# Sequence changes in a minibinder against a halobacterial ArsR family regulator

The target was an ArsR family transcriptional regulator from Halobacteria.

Target sequence: MRDLDETDLEIVRLLQEDARRPYSEIADAVGLSPPAVSDRVSRLEELGVIRQFTIDVDRTAFRNRQPLVLRLEVTPAAVERVFEDLRDLEATEHVFQLLDGTILAHVAIPDEPVHVWLREHVDLEVLEGYEVTPLARYEWSVGVSPADFALSCVVCGNDVGSDGAISQVGGETRAFCCETCKASFEAEYERLEQGVNED

Starting binder: SFLEYLLRVLKASEEVMRRIMSLREEALSSSGEEAERITKEFARALTIAYVDNYSKMSPAEREEGKKGIVKAVEELRKKIRERERRQ

Computed backbone of the complex, before any changes:
């Protein structure tokens, strides 16, 4: 089950901003101890939500590379294999399998004819066609917000948008559509908790 | 029973209902600090059901649910105290 809670969302968001952020900083932000943050991060890796910790490098700092976008039309039976083969290549920055089975790949190949490189790394017998487009530049920018998770507001049940709010309720992290929903519910919860407690 | 009625007001699933009913029976079969610990688990389980299903309840059901939870916890504690006096 890949159900993520509101604390998981904040941890991912803080790490997306700066993967080197100290766990003590994250712990303060989410109301946990640093060991508890570490346990959460490990679980997110086990679930596959965090795939890996790596770095983004400017390949133009490396010599003799030409950035290209490849569009590959692959026979249906071979699509997964070709995707995996490309994914595993050193030259590959990103690879995409489109819903129609087309593969797009951003690659930075050695200074050699593209058809030679393709023959060496892609099984041409399974290609129905391909296109090669020189890449002028690329940009990677990633942000995570409450809207990126399928979080539901405690009060109304609607999906939480970018204006969503998060609060600790009963020791659990809960999401709300807005600050008004959050404040209203917190007041109601406090009264309930007082009523069920001894003395 | 009142607890069964309350669980329907809270829109509890069959699984949640079974767990809450089981906690009640376990508390009644326990004594002293163990019974109070399980009673706190019972109260927490009712509160979680209330929070999980809050959006599905009308304003009237929300108020009834809150009062019902308090009453259910009080009734359980009362029964445990009565049982301990007989022992």
């Amino acid at each position: 089950m890949r159900d993520l809670d509101e604390t998981d969302l904040e941890i991912v968001r803080l790490l997306q901003e700066d993967a080197r952020r100290p766990y003590s900083e994250i712990a303060d932000a989410v109301g946990l101890s640093p060991p508890a943050v570490s346990d959460r991060v490990s679980r997110l890796e086990e679930l596959g939500v965090i795939r890996q910790f790596t770095i983004d490098v400017d390949r133009t700092a490396f010599r003799n590379r030409q950035p290209l976008v490849l569009r590959l039309e692959v026979t249906p039976a071979a699509v997964e294999r070709v995707f995996e083969d490309l994914r595993d290549l050193e030259a590959t920055e990103h690879v995409f399998q489109l819903l129609d089975g087309t593969i797009l790949a951003h690659v930075a190949i050695p200074d050699e004819p593209v058809h030679v490189w393709l023959r060496e790394h892609v099984d041409l017998e399974v290609l129905e066609g391909y296109e090669v487009t020189p890449l002028a530049r690329y940009e990677w920018s990633v942000g995570v917000s409450p809207a990126d998770f399928a979080l539901s507001c405690v009060v109304c049940g609607n999906d939480v948008g970018s204006d969503g709010a998060i609060s600790q309720v009963g020791g659990e992290t809960r999401a709300f559509c807005c600050e008004t929903c959050k404040a209203s519910f917190e007041a109601e919860y406090e009264r309930l908790e007082q009523g069920v407690n001894e003395d | 029973s009142f607890l069964e009625y309350l669980l329907r007001v809270l829109k509890a699933s069959e699984e949640v209902m079974r767990r809450i009913m089981s906690l009640r029976e376990e508390a009644l079969s326990s004594s002293g600090e163990e019974a109070e610990r399980i009673t706190k688990e019972f109260a927490r389980a009712l509160t979680i059901a209330y929070v999980d299903n809050y959006s599905k309840m009308s304003p009237a059901e929300r108020e009834e649910g809150k009062k019902g939870i308090v009453k259910a916890v009080e009734e359980l504690r009362k029964k445990i105290r009565e049982r301990e006096r007989r022992q």

All structures and mutation effects below were predicted by computer, not measured.

## 1. p.Tyr54Ile

Predicted binding deteriorated sharply with p.Tyr54Ile versus the starting design. On binder helix 3, Tyr54 had nestled against the target's Val154, Val155, Phe185 and Glu188, and hydrogen-bonded to that glutamate. The mutant could not be placed reliably on the target, plausibly because isoleucine has neither the broad ring nor the hydroxyl.

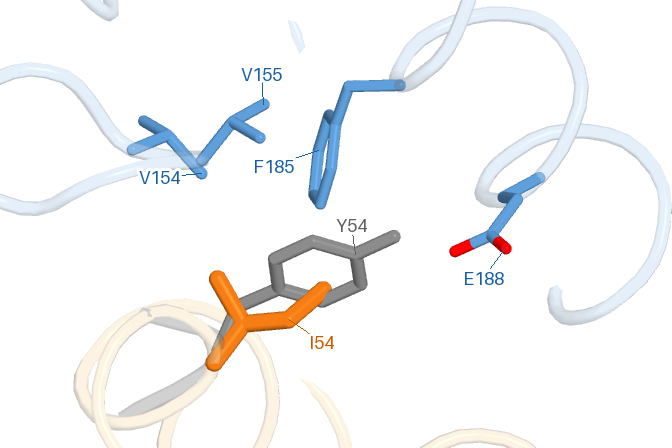
Binder mutation p.Tyr54Ile overlaid on the starting pose, with the old side chain gray, the new one orange, and target Val154, Val155, Phe185 and Glu188 blue. Throughout, dashed lines are the polar contacts of just the one model drawn; the text counts only contacts that most of the models share.

## 2. p.Arg44Tyr, p.Tyr54Leu and p.Arg62Tyr

The mutant combining p.Arg44Tyr, p.Tyr54Leu and p.Arg62Tyr was predicted to perform far worse than the start. Binder Arg44 had hydrogen-bonded to the target's Gly170 backbone and paired with its Glu172, while Arg62, on binder helix 4, had bonded to the backbone of target Val155. No trustworthy pose emerged. Losing the Tyr54 ring may have been enough, but the three effects could not be separated.

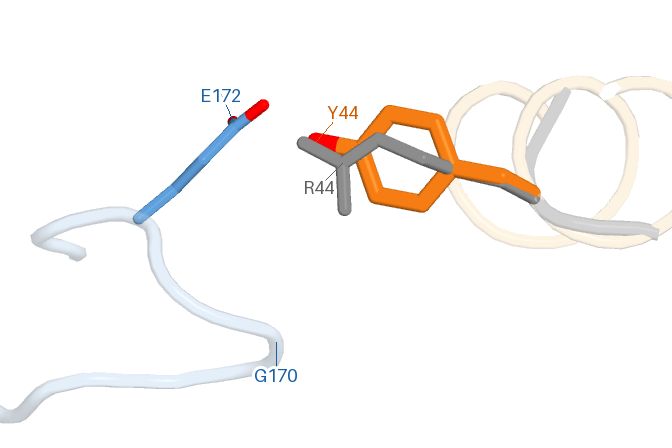
Binder mutation p.Arg44Tyr overlaid on the starting pose, beside target Gly170 and Glu172.

## 3. p.Val51Met

With p.Val51Met, the binder's modelled hold on the target loosened. Val51, on binder helix 3, had sat against target Arg174, Phe185 and Tyr189. The mutant's placement was uncertain, though a longer side chain may simply have crowded a site suited to compact valine.

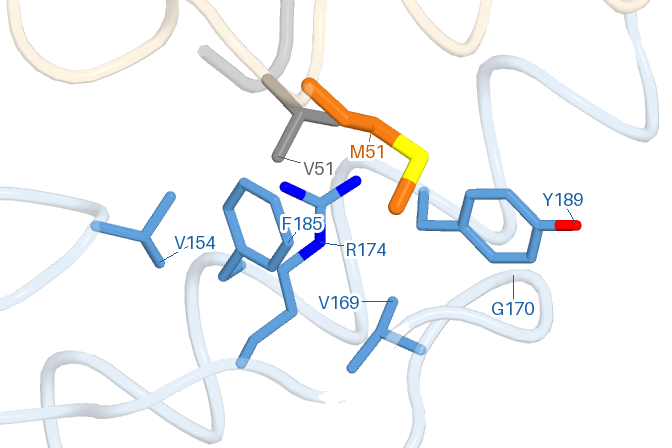
Binder mutation p.Val51Met among target Val154, Arg174, Phe185 and Tyr189.

## 4. p.Ser1Gly, p.Thr47Arg and p.Lys66Ala

Predicted affinity fell after p.Ser1Gly, p.Thr47Arg and p.Lys66Ala, so the start remained the current lead. Binder Thr47 had touched target Tyr189, and binder Lys66 had rested on target Leu192 near the like-charged Arg191. The binder's Ser1 had no lasting contact. Without a dependable pose, the loss could not be assigned to any one mutation.

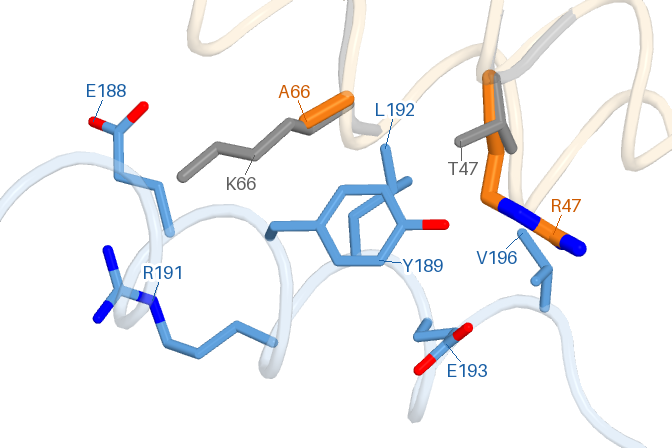
Binder mutations p.Thr47Arg and p.Lys66Ala overlaid on the starting pose, near target Tyr189, Arg191 and Leu192.

## 5. p.Thr47Met

Computed binding improved greatly with p.Thr47Met, and this mutant became the current lead. From binder helix 3, threonine had reached only target Tyr189, whereas methionine lay against both Tyr189 and Leu192. A longer, flexible, nonpolar side chain probably covered this hydrophobic face of the target helix more fully.

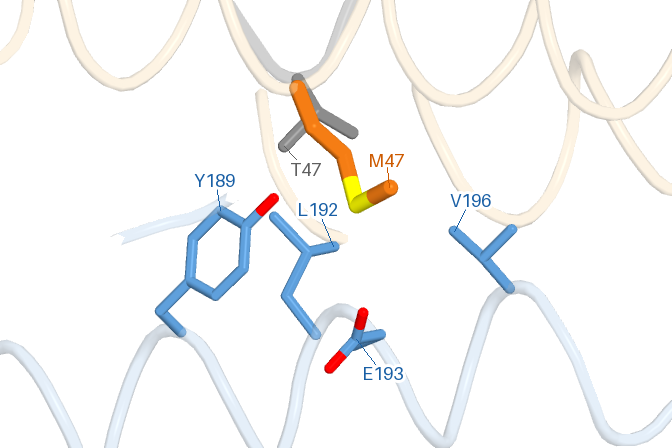
Binder mutation p.Thr47Met with target Tyr189, Leu192, Glu193 and Val196.

## 6. p.Arg44Lys, p.Met47Val and p.Glu74Lys

The form carrying p.Arg44Lys, p.Met47Val and p.Glu74Lys did worse than the current lead in the predictions. Binder Val47 still met target Tyr189 and Leu192, but binder Val51 lost touch with target Val154. The new lysines only grazed the target, Lys44 at Gly170 and Lys74 at Gly195 and Glu198. Returning to a short, threonine-like shape at position 47 was a plausible cause, though it was not tested alone.

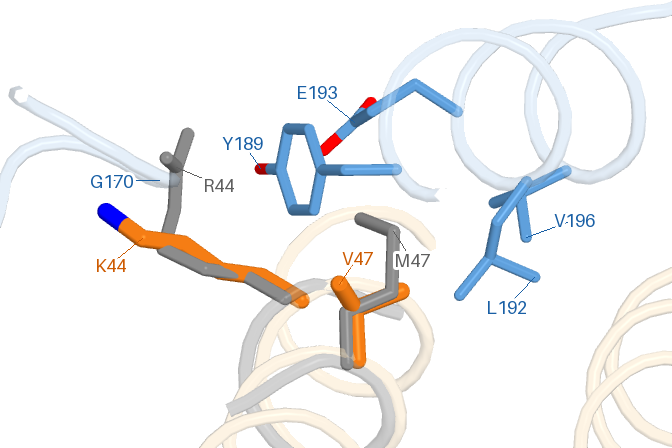
Binder mutations p.Met47Val and p.Arg44Lys with target Gly170, Tyr189 and Leu192.

## 7. p.Ser55Ile

With p.Ser55Ile, the predicted grip weakened drastically. Ser55, on binder helix 3, had touched target Cys156 and shared a backbone-to-backbone hydrogen bond with target Val154. Isoleucine contacted Cys156 and Gly157 but lost that bond.

Binder Tyr50, Val51 and Tyr54 also lost packing against target Leu192, Val154 and Glu188, respectively, although binder Met47 gained target Glu193. The added bulk seemed to have shifted the helix out of its close fit.

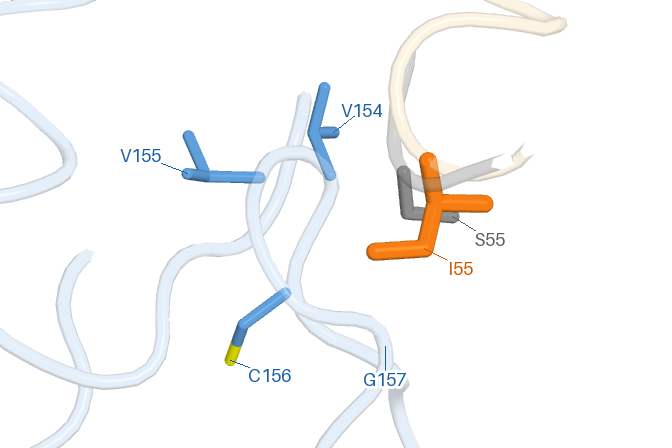
Binder mutation p.Ser55Ile beside target Val154, Val155, Cys156 and Gly157.

## 8. p.Lys66Glu

Expected affinity was essentially unchanged after p.Lys66Glu, which was not kept. In the current lead, Lys66 on binder helix 4 formed a salt bridge with target Glu188 and leaned on target Leu192. Glutamate preserved the leucine contact while putting like charges together. Tolerance of this reversal suggested that the bridge contributed little.

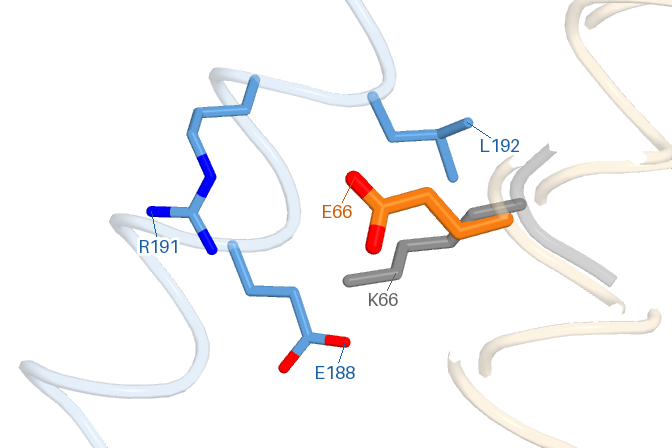
Binder mutation p.Lys66Glu near target Glu188, Arg191 and Leu192.

## 9. p.Tyr54Lys

Modelled binding deteriorated severely with p.Tyr54Lys versus the current lead, and no convincing complex was found. Lysine could in principle pair with target Glu188, but it offers no flat surface to Val154, Val155 and Phe185. Like the isoleucine mutant, this pointed to a need for the binder's aromatic ring.

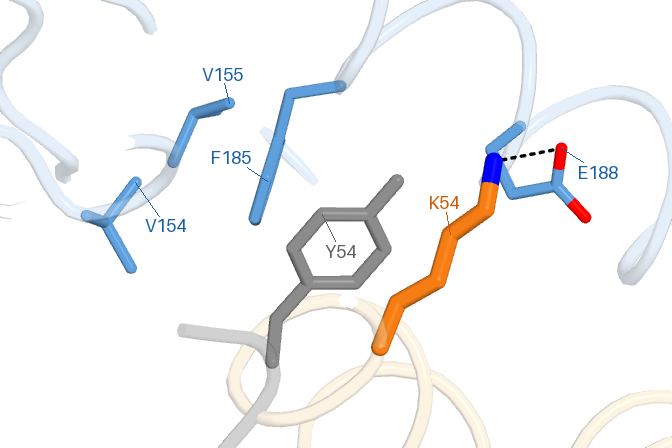
Binder mutation p.Tyr54Lys with target Val154, Val155, Phe185 and Glu188.

## 10. p.Asp52Ser

The p.Asp52Ser mutant was predicted to perform worse than the current lead. Asp52, on binder helix 3, had formed a salt bridge with target Arg174. Serine still hydrogen-bonded to the arginine, but a neutral hydroxyl apparently could not replace the attraction of a carboxylate.

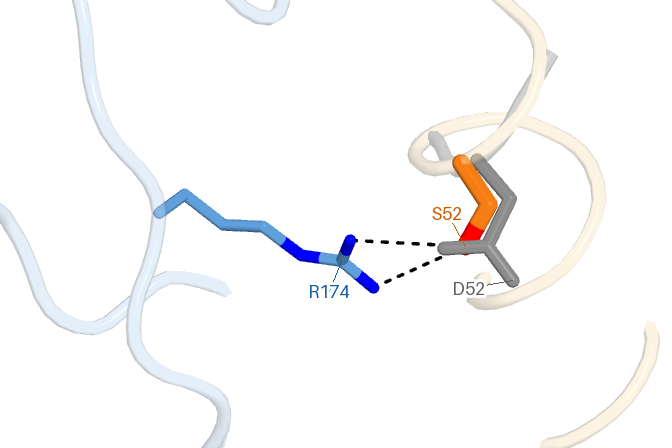
Binder mutation p.Asp52Ser beside target Arg174.

## 11. p.Tyr50Trp

With p.Tyr50Trp, the computed hold tightened, and the mutation joined Met47 in the current lead. Tyr50, on binder helix 3, had touched target Leu192 and hydrogen-bonded to target Glu188. Tryptophan gave up the bond but spread across Phe185, Glu188 and Leu192. Broader packing by the larger ring likely outweighed the lost polar contact.

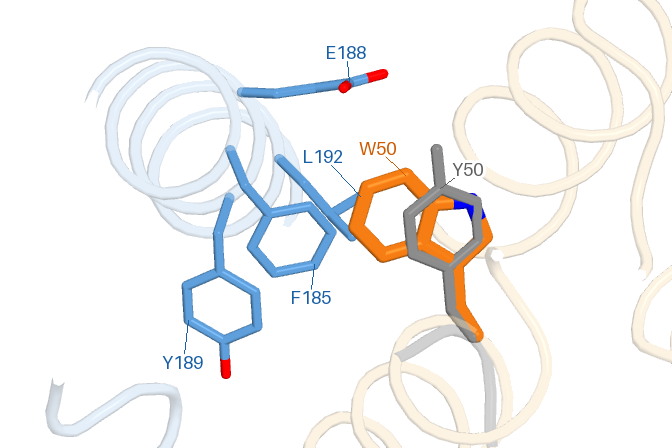
Binder mutation p.Tyr50Trp with target Phe185, Glu188, Tyr189 and Leu192.

## 12. p.Arg77Trp

Predicted affinity dropped after p.Arg77Trp. Arg77, on binder helix 4, had hydrogen-bonded to the backbone of target Val196, whereas tryptophan merely brushed target Asp199. Binder Val70 picked up a contact with Val196, which apparently did not make up for the missing bond.

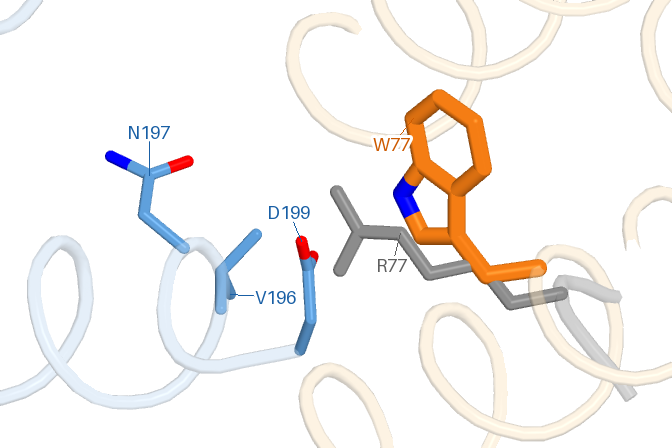
Binder mutation p.Arg77Trp near target Val196, Asn197 and Asp199.

## 13. p.Met47Leu, p.Ile48Asn and p.Glu74Lys

Together, p.Met47Leu, p.Ile48Asn and p.Glu74Lys improved predicted binding over the current lead, and all three were carried forward. Binder Leu47 kept the packing against target Tyr189 and Leu192. Where binder Ile48 had only skimmed the surface, asparagine hydrogen-bonded to target Arg174 and the Gly170 backbone.

On binder helix 4, Lys74 made only glancing contacts, Val70 gained target Val196, and Ile69 lost target Leu192. The new hydrogen bonds were an attractive explanation, but no mutant isolated Asn48.

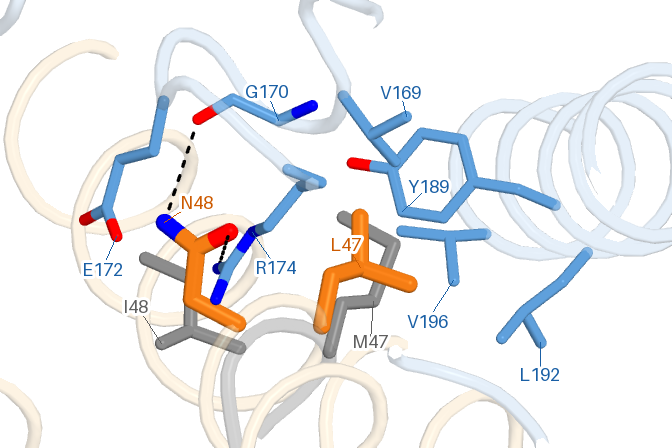
Binder mutations p.Met47Leu and p.Ile48Asn with target Gly170, Arg174, Tyr189 and Leu192.

## 14. p.Asp52Leu

The p.Asp52Leu form fared worse than the current lead in the predictions. Leucine removed a like-charge encounter with target Glu172 but sacrificed the salt bridge to target Arg174, and binder Asn48 lost its hydrogen bonds too. The aspartate may have helped organize this polar cluster.

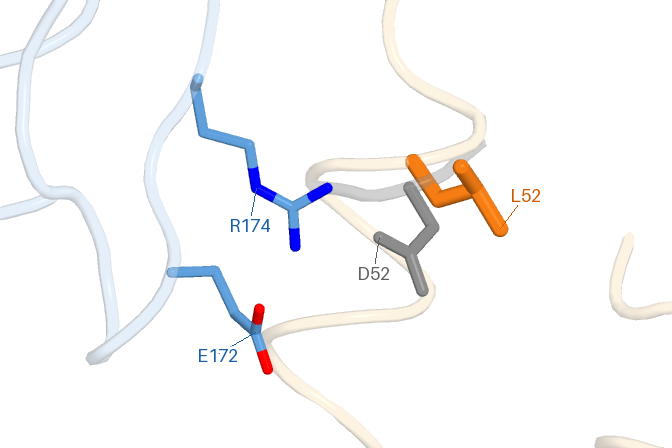
Binder mutation p.Asp52Leu beside target Glu172 and Arg174.

## 15. p.Lys74Asp

With p.Lys74Asp, the modelled hold stayed about the same, and the current lead kept its lysine. Binder Lys74 had lightly touched target Gly195, Glu198 and Asp199. Aspartate brushed only Glu198, and binder Val70 slipped off target Val196. Charge seemed to matter little at this fringe position.

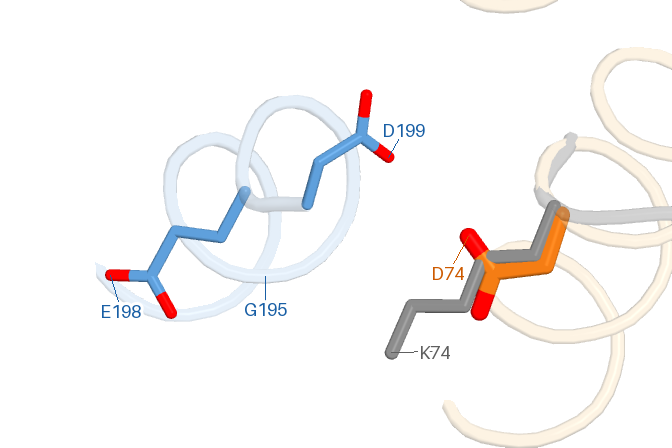
Binder mutation p.Lys74Asp near target Gly195, Glu198 and Asp199.

## 16. p.Val51Tyr, p.Arg62Leu and p.Arg77Gln

Computed affinity fell steeply after p.Val51Tyr, p.Arg62Leu and p.Arg77Gln, and the binder had no reliable placement. Binder Val51 had fitted among target Val154, Arg174, Phe185 and Tyr189. Binder Arg62 had scarcely reached target Val155, while Arg77 had bonded to the target's Val196 backbone. Crowding at position 51 and loss of that bond would both fit earlier single mutants, but their shares remained unknown.

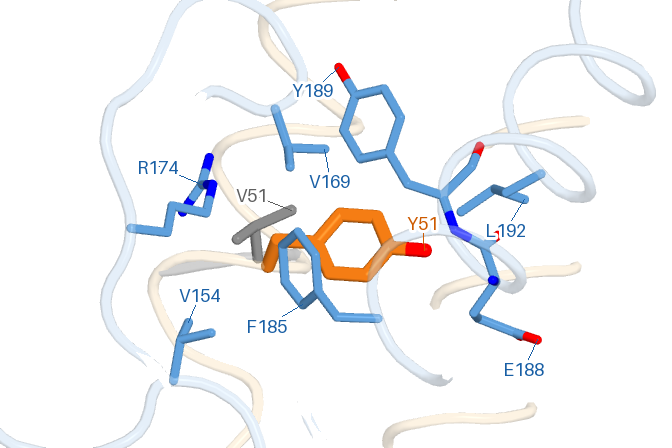
Binder mutation p.Val51Tyr among target Val154, Arg174, Phe185 and Tyr189.

## What this target wants from a binder

Mutant 13 was the best design overall, with a confidently modelled interface and far better predicted binding than the start. Relative to that start, it carried p.Thr47Leu, p.Ile48Asn, p.Tyr50Trp and p.Glu74Lys.

Final binder: SFLEYLLRVLKASEEVMRRIMSLREEALSSSGEEAERITKEFARALLNAWVDNYSKMSPAEREEGKKGIVKAVKELRKKIRERERRQ

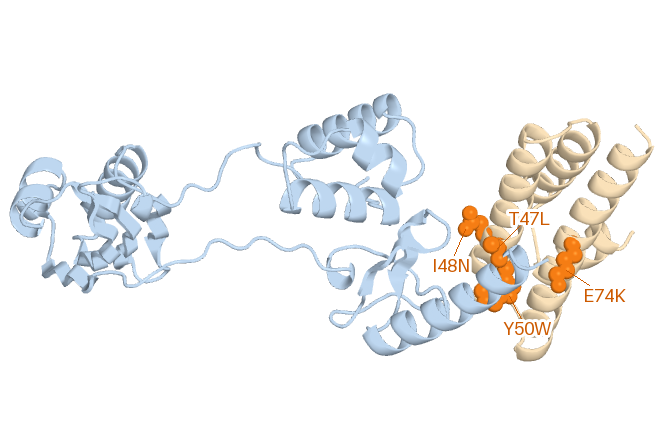
The final complex, with the target pale blue, the binder pale orange, and side chains that differ from the start as orange spheres.

The predictions favored an interface centered on binder helix 3: leucine or methionine at 47 against target Tyr189 and Leu192, with tryptophan at 50, compact valine at 51 and tyrosine at 54 around target Phe185. Beside this core, they favored a small serine at 55 next to the target's Val154 loop, and aspartate at 52 facing target Arg174, possibly helped by asparagine at 48. On binder helix 4, they preferred arginine at 77 for its backbone hydrogen bond, while 66 and 74 tolerated either charge.

The changes they counted against were replacing the binder's Tyr54 with a nonaromatic residue, adding bulk at 51 or 55, removing the negative charge at 52, and giving up the hydrogen bond from 77.